The target was an anti-sigma factor antagonist from Bacillales.

Target sequence: MNYSIVEKGNDSLEVWIEGDIDIDSTEEFDEHLVPLMEKHRSVTLSLQDVPFVDSSGIGVLLNTVRNLNDKGIAISIRNVQKEVMEVFELLEIPEILGRNVLG

Starting minibinder sequence: PSERERRRLRQIATIFEVLAELFAEDGGDLDAAREQARALRARIEASLPSEEARRAFDQNAERFLEFVERRQQ

Folding the sequences together gives this model.
Amino acid sequence: MNYSIVEKGNDSLEVWIEGDIDIDSTEEFDEHLVPLMEKHRSVTLSLQDVPFVDSSGIGVLLNTVRNLNDKGIAISIRNVQKEVMEVFELLEIPEILGRNVLG
Amino acid sequence: PSERERRRLRQIATIFEVLAELFAEDGGDLDAAREQARALRARIEASLPSEEARRAFDQNAERFLEFVERRQQ
Repeated sequence: MNYSIVEKGNDSLEVWIEGDIDIDSTEEFDEHLVPLMEKHRSVTLSLQDVPFVDSSGIGVLLNTVRNLNDKGIAISIRNVQKEVMEVFELLEIPEILGRNVLG
Repeated sequence: PSERERRRLRQIATIFEVLAELFAEDGGDLDAAREQARALRARIEASLPSEEARRAFDQNAERFLEFVERRQQ
């Protein structure tokens, strides 16, 4: 998993993920991405270049959103590829996260 | 099998792995788990293109239901 960071005005952060989100992603989220996201008031996570998310990856995303929401930080997940979104919808992930996060 | 069929098999496994994790966190009974597996089968029935994919779904569903059953008192 690779990622790119774009700092935006008004305490906004964009994170662009490339590659699969799986168990190898846990360390990158916990040690680098989440601590950075916590310094901002709003975060956009783009999955445009993410072709596959496994069960560990879904857990990482759910935990990340929960952690940020608990701190009052707005997060949205954007640009989800069609096949990935189909899995999310079958599992009712948008309902779990809220349509404002993933819609 | 085609690349699309292989991806579908991975998706089926992912679906049931996530369901097992959610049931472990939130609880639920075996009847609820059976109904959820039935509903998932109905929603993806048109997209199960092969006997291998159908068997994979059924095997994953059975393992999931066994997991839920073992966790109940």

Every structure and outcome described here was predicted by computation rather than measured.

## Design 1: Gln11→Glu

Gln11, in the binder's first helix, hydrogen-bonded to the backbone of target Glu83 and rested against target Val87. With glutamate there, the binder ranked far better and became the working design.

Glu11 lay against target Phe52 and Val87. Elsewhere, binder Arg7 gained a hydrogen bond to the backbone of target Pro51, binder Leu22 met target Ile96, and binder Glu25 formed a salt bridge with target Arg66. The new negative charge, one helical turn from Arg7, may have helped orient that arginine.

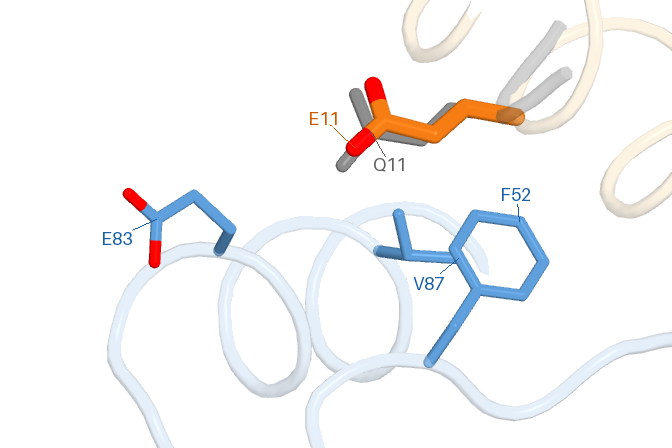
Gln11→Glu beside target Phe52, Glu83 and Val87, with the old side chain gray, the new one orange and target residues blue. Each close-up shows one of several predicted models, with close polar atoms joined by dashes; the description keeps to bonds found in a majority of the models.

## Design 2: Leu19→Ala

Leu19, also in the first helix, leaned on target Leu91. Shortening it was predicted to be neutral, and the working design kept leucine. Ala19 hardly reached Leu91, and binder Ile15 lost touch with it too, suggesting that some packing here was dispensable.

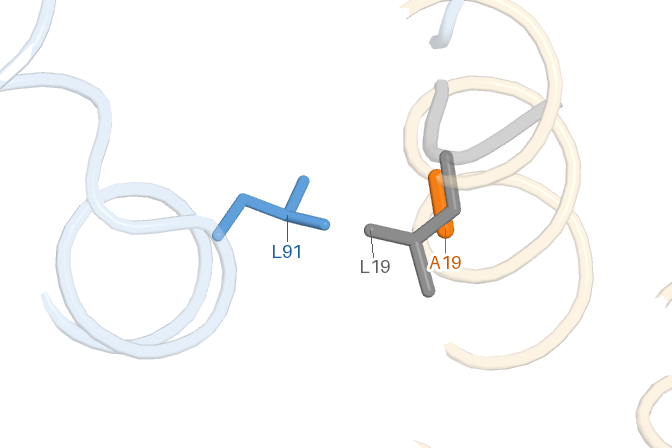
Leu19→Ala next to target Leu91.

## Design 3: Glu11→Ala

Alanine replaced the glutamate lying against target Phe52 and Val87. The predicted effect was strongly negative. Ala11 only grazed those residues, and binder Arg7 stopped packing against target Phe52 and Glu83. A new salt bridge from binder Arg4 to Glu83 apparently could not compensate.

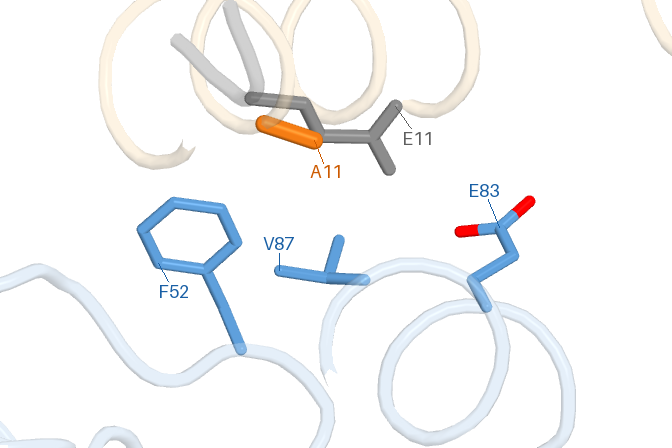
Glu11→Ala with target Phe52, Glu83 and Val87.

## Design 4: Glu17→Gln, Arg43→Ile, Ile44→Val

Binder Glu17 hydrogen-bonded to target Ser55, while Arg43 and Ile44, in the second helix, touched target Leu90. Changing all three gave a design that ranked far worse. It could not be placed reliably on the target, so contacts offered no explanation, and no single substitution could be blamed.

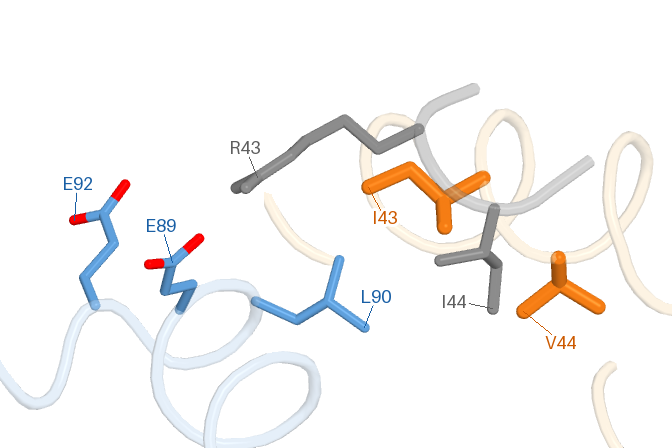
Arg43→Ile and Ile44→Val overlaid on the working design's pose, near target Glu89, Leu90 and Glu92.

## Design 5: Val18→Ala

Val18 sat in the first helix against target Ser55, Ile58 and Leu91. Trimming it to alanine was predicted to be very harmful. Ala18 kept Ser55 and Leu91 but lost Ile58, and binder Arg7 and Glu11 both came off target Phe52. In this setting, valine's branched side chain probably helped seat the helix.

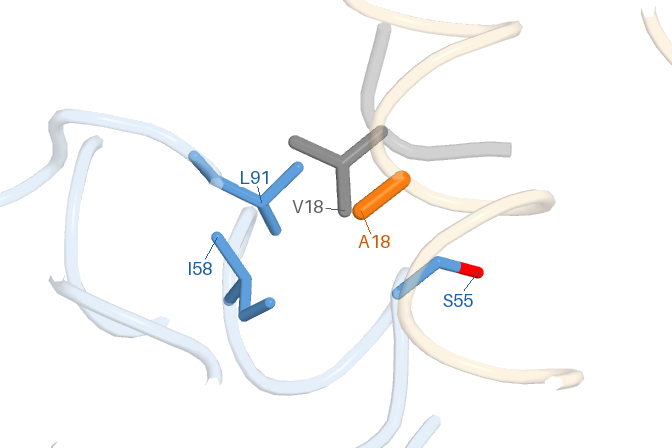
Val18→Ala among target Ser55, Ile58 and Leu91.

## Design 6: Arg7→Leu

Near the start of the first helix, Arg7 hydrogen-bonded to the backbone of target Pro51 and touched target Phe52 and Glu83. The leucine version ranked far worse. Only the Phe52 contact survived, likely because leucine's side chain is shorter and cannot donate a hydrogen bond.

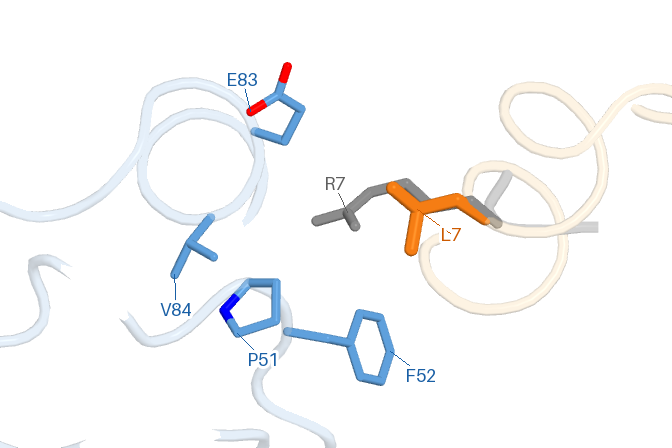
Arg7→Leu with target Pro51, Phe52, Glu83 and Val84.

## Design 7: Ile15→Leu

Ile15, a first-helix residue touching target Leu91, was exchanged for its isomer. This substitution was predicted to be strongly deleterious, and no dependable binding pose emerged. Since the two side chains are similar in size and greasiness, isoleucine's particular shape may have mattered.

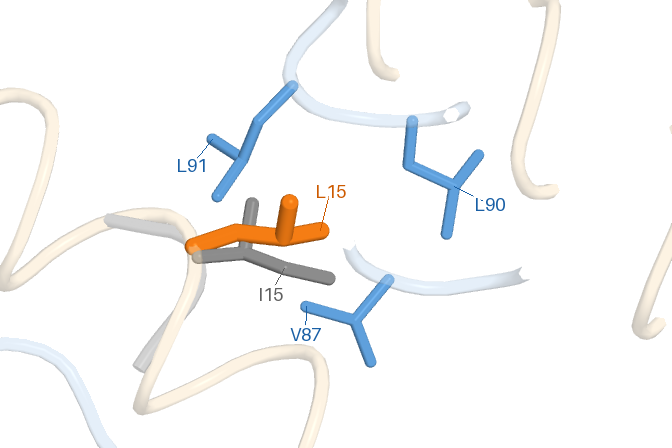
Ile15→Leu near target Val87, Leu90 and Leu91.

## Design 8: Glu11→Arg, Ala37→Val, Leu48→Gln

Of these binder residues, only Glu11 steadily touched the target, at Phe52 and Val87. Ala37 sat in the second helix and Leu48 in a loop. Together, the substitutions had a strongly negative predicted effect.

Arg11 kept both contacts, reached target Glu83 and hydrogen-bonded to the backbone of target Pro51. Binder Arg7 lost that same bond and its Glu83 contact, so the arginines may have competed, although the other substitutions could also have contributed.

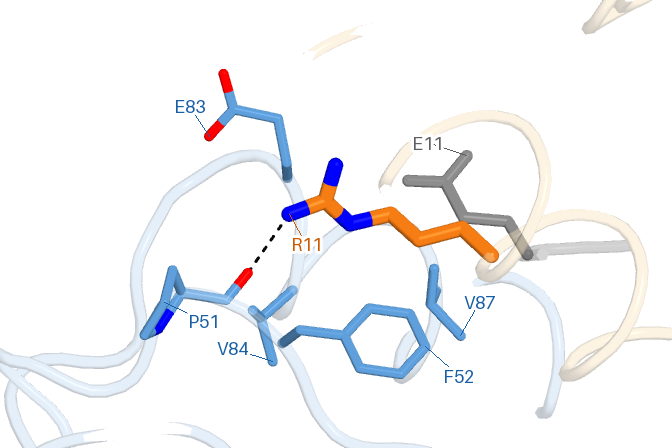
Glu11→Arg with target Pro51, Phe52, Glu83, Val84 and Val87.

## Design 9: Glu11→Met

Uncharged methionine took the place of Glu11 against target Phe52 and Val87. The design ranked far worse. Met11 held only Val87, while binder Arg7 let go of target Pro51, Phe52 and Glu83. This fit the idea that glutamate supported Arg7 in a way that hydrophobic bulk could not.

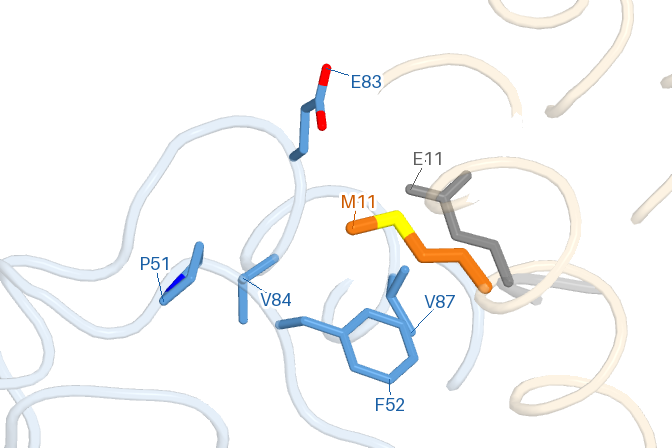
Glu11→Met beside target Pro51, Phe52, Glu83, Val84 and Val87.

## Design 10: Glu21→Met

Glu21, farther along the first helix, only brushed target Ser55. Methionine here was predicted to be beneficial and was carried into the working design. Met21 settled against target Gly59. Glycine leaves the surface of a helix exposed, and a flexible nonpolar side chain plausibly covered it better than a charged one.

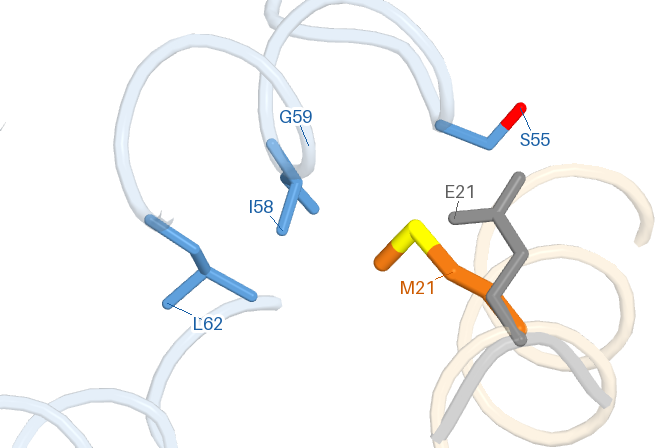
Glu21→Met near target Ser55, Ile58, Gly59 and Leu62.

## Design 11: Arg43→Ala

Binder Arg43 lay against target Leu90. Cutting it back was predicted to be harmless, though the working design retained arginine. Ala43 scarcely touched Leu90, so the long side chain seemed to contribute little.

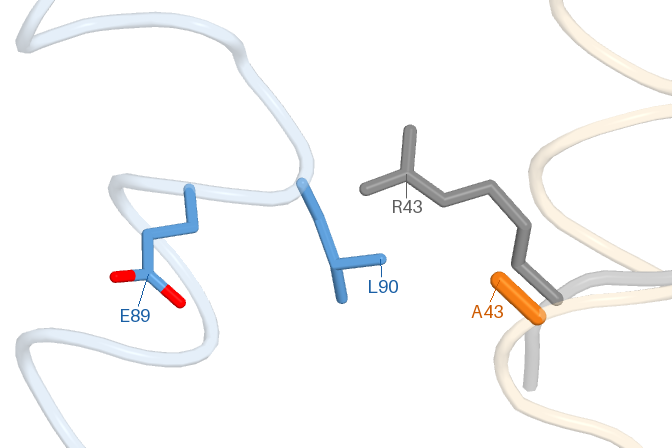
Arg43→Ala beside target Glu89 and Leu90.

## Design 12: Glu11→Arg

This time arginine alone was introduced, replacing Glu11 against target Phe52 and Val87. The result ranked far worse than the working design. Arg11 kept Val87 and formed a salt bridge with target Glu86, but both it and binder Arg7 lost Phe52, and Arg7's bond to target Pro51 disappeared. Those losses probably outweighed the new charge pair.

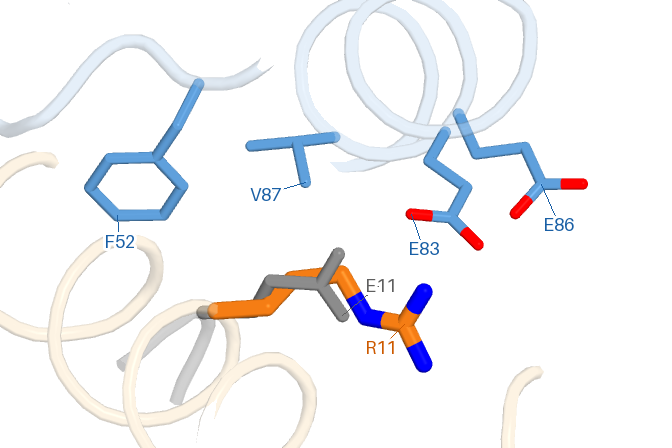
Glu11→Arg with target Phe52, Glu83, Glu86 and Val87.

## Design 13: Ile15→Thr

Binder Ile15, in contact with target Leu91, became threonine, which branches similarly but is smaller and polar. The predicted effect was strongly negative, and the binder's placement was uncertain. Alongside the leucine result, this suggested that the position needed both isoleucine's shape and its hydrophobicity.

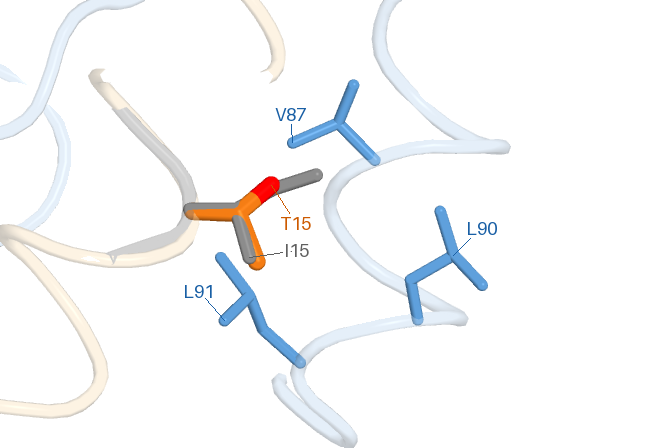
Ile15→Thr overlaid on the working design's pose, near target Val87, Leu90 and Leu91.

## Design 14: Val18→Arg

A long, charged side chain replaced Val18 amid target Ser55, Ile58 and Leu91. It was predicted to be highly deleterious. Arg18 still touched all three, but binder Glu17 lost its hydrogen bond to Ser55, and binder Met21 and Leu22 left target Gly59 and Ile96, respectively. Arginine's bulk may have pushed its neighbors off the surface.

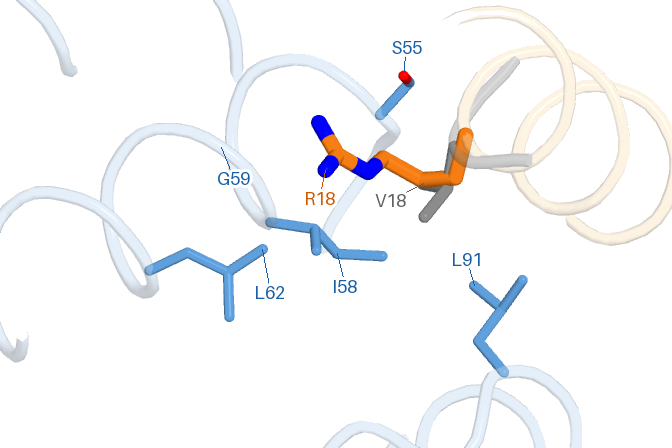
Val18→Arg among target Ser55, Ile58, Gly59, Leu62 and Leu91.

## Design 15: Glu11→Gly

Glycine removed the side chain that met target Phe52 and Val87. This design ranked far worse. Gly11 made little contact with either, and binder Arg7 lost target Pro51 and Phe52, though binder Arg43 gained a hydrogen bond to the backbone of target Glu89. Besides withdrawing support from Arg7, glycine may have loosened the helix.

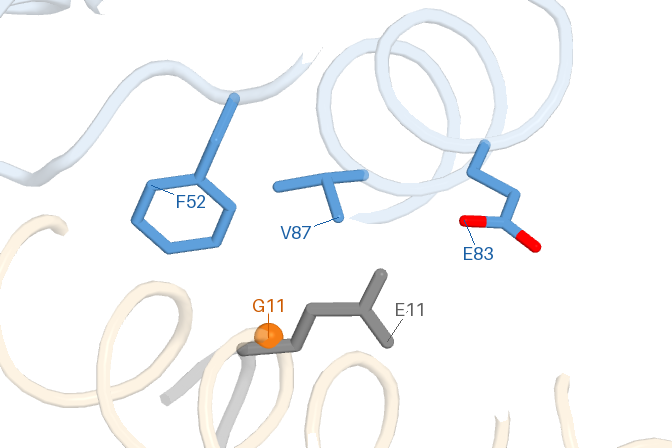
Glu11→Gly near target Phe52, Glu83 and Val87.

## Design 16: Val18→Ala, Asp26→Arg, Gln36→Lys

Binder Val18 touched target Ser55, Ile58 and Leu91, whereas Asp26 in the first helix and Gln36 in the second had no lasting target contact. The combination was predicted to be helpful and became the working design.

Ala18 kept only Leu91, but Arg26 reached target Ile96, and Lys36 formed a salt bridge with target Glu92 and a hydrogen bond to the backbone of target Leu90. Binder Ile15 and Glu17 lost some packing, and binder Glu25 lost its salt bridge to target Arg66. Since Val18→Ala alone had ranked far worse in an earlier background, the new contacts may have offset its cost, but no design isolated their contributions.

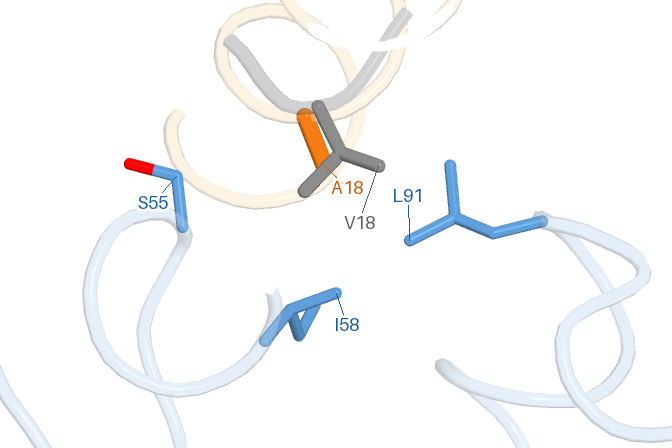
Val18→Ala with target Ser55, Ile58 and Leu91.

## The final design

Design 16 was the best overall and ranked far better than the start. It carried Gln11→Glu, Val18→Ala, Glu21→Met, Asp26→Arg and Gln36→Lys, and its interface was predicted with confidence.

Final sequence: PSERERRRLREIATIFEALAMLFAERGGDLDAAREKARALRARIEASLPSEEARRAFDQNAERFLEFVERRQQ

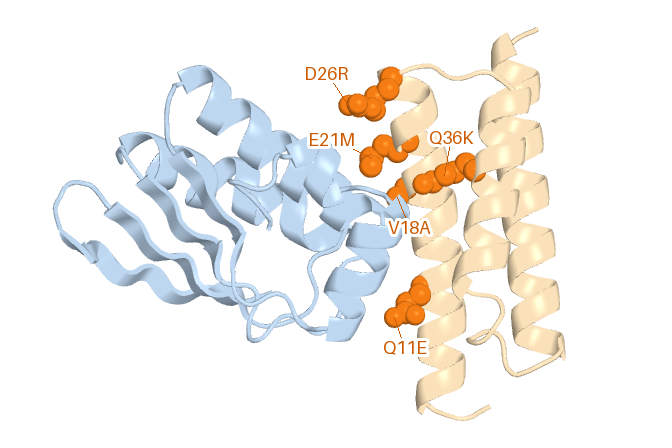
The final complex, with the target pale blue, the binder pale orange and side chains that differ from the start as orange spheres.

## What this target wants

The predictions favored binder Arg7 and Glu11 together at target Phe52, with the arginine bonding to the backbone of target Pro51. Every replacement of Glu11 cost Arg7 contacts and ranked far worse, even when a new salt bridge appeared.

Farther along the first helix, they favored isoleucine at 15, a compact nonpolar residue at 18 and methionine at 21 over target Gly59. Alanine at 18 fared well only in the design that added Arg26 and Lys36, which reached target Ile96 and Glu92. Binder Leu40 and Ile44 supplied hydrophobic cover for target Leu90, while Leu19 and Arg43 each tolerated alanine.

The binder substitutions to avoid, by these predictions, were leucine at 7, any tested alternative to glutamate at 11, leucine or threonine at 15, and arginine or an unaccompanied alanine at 18.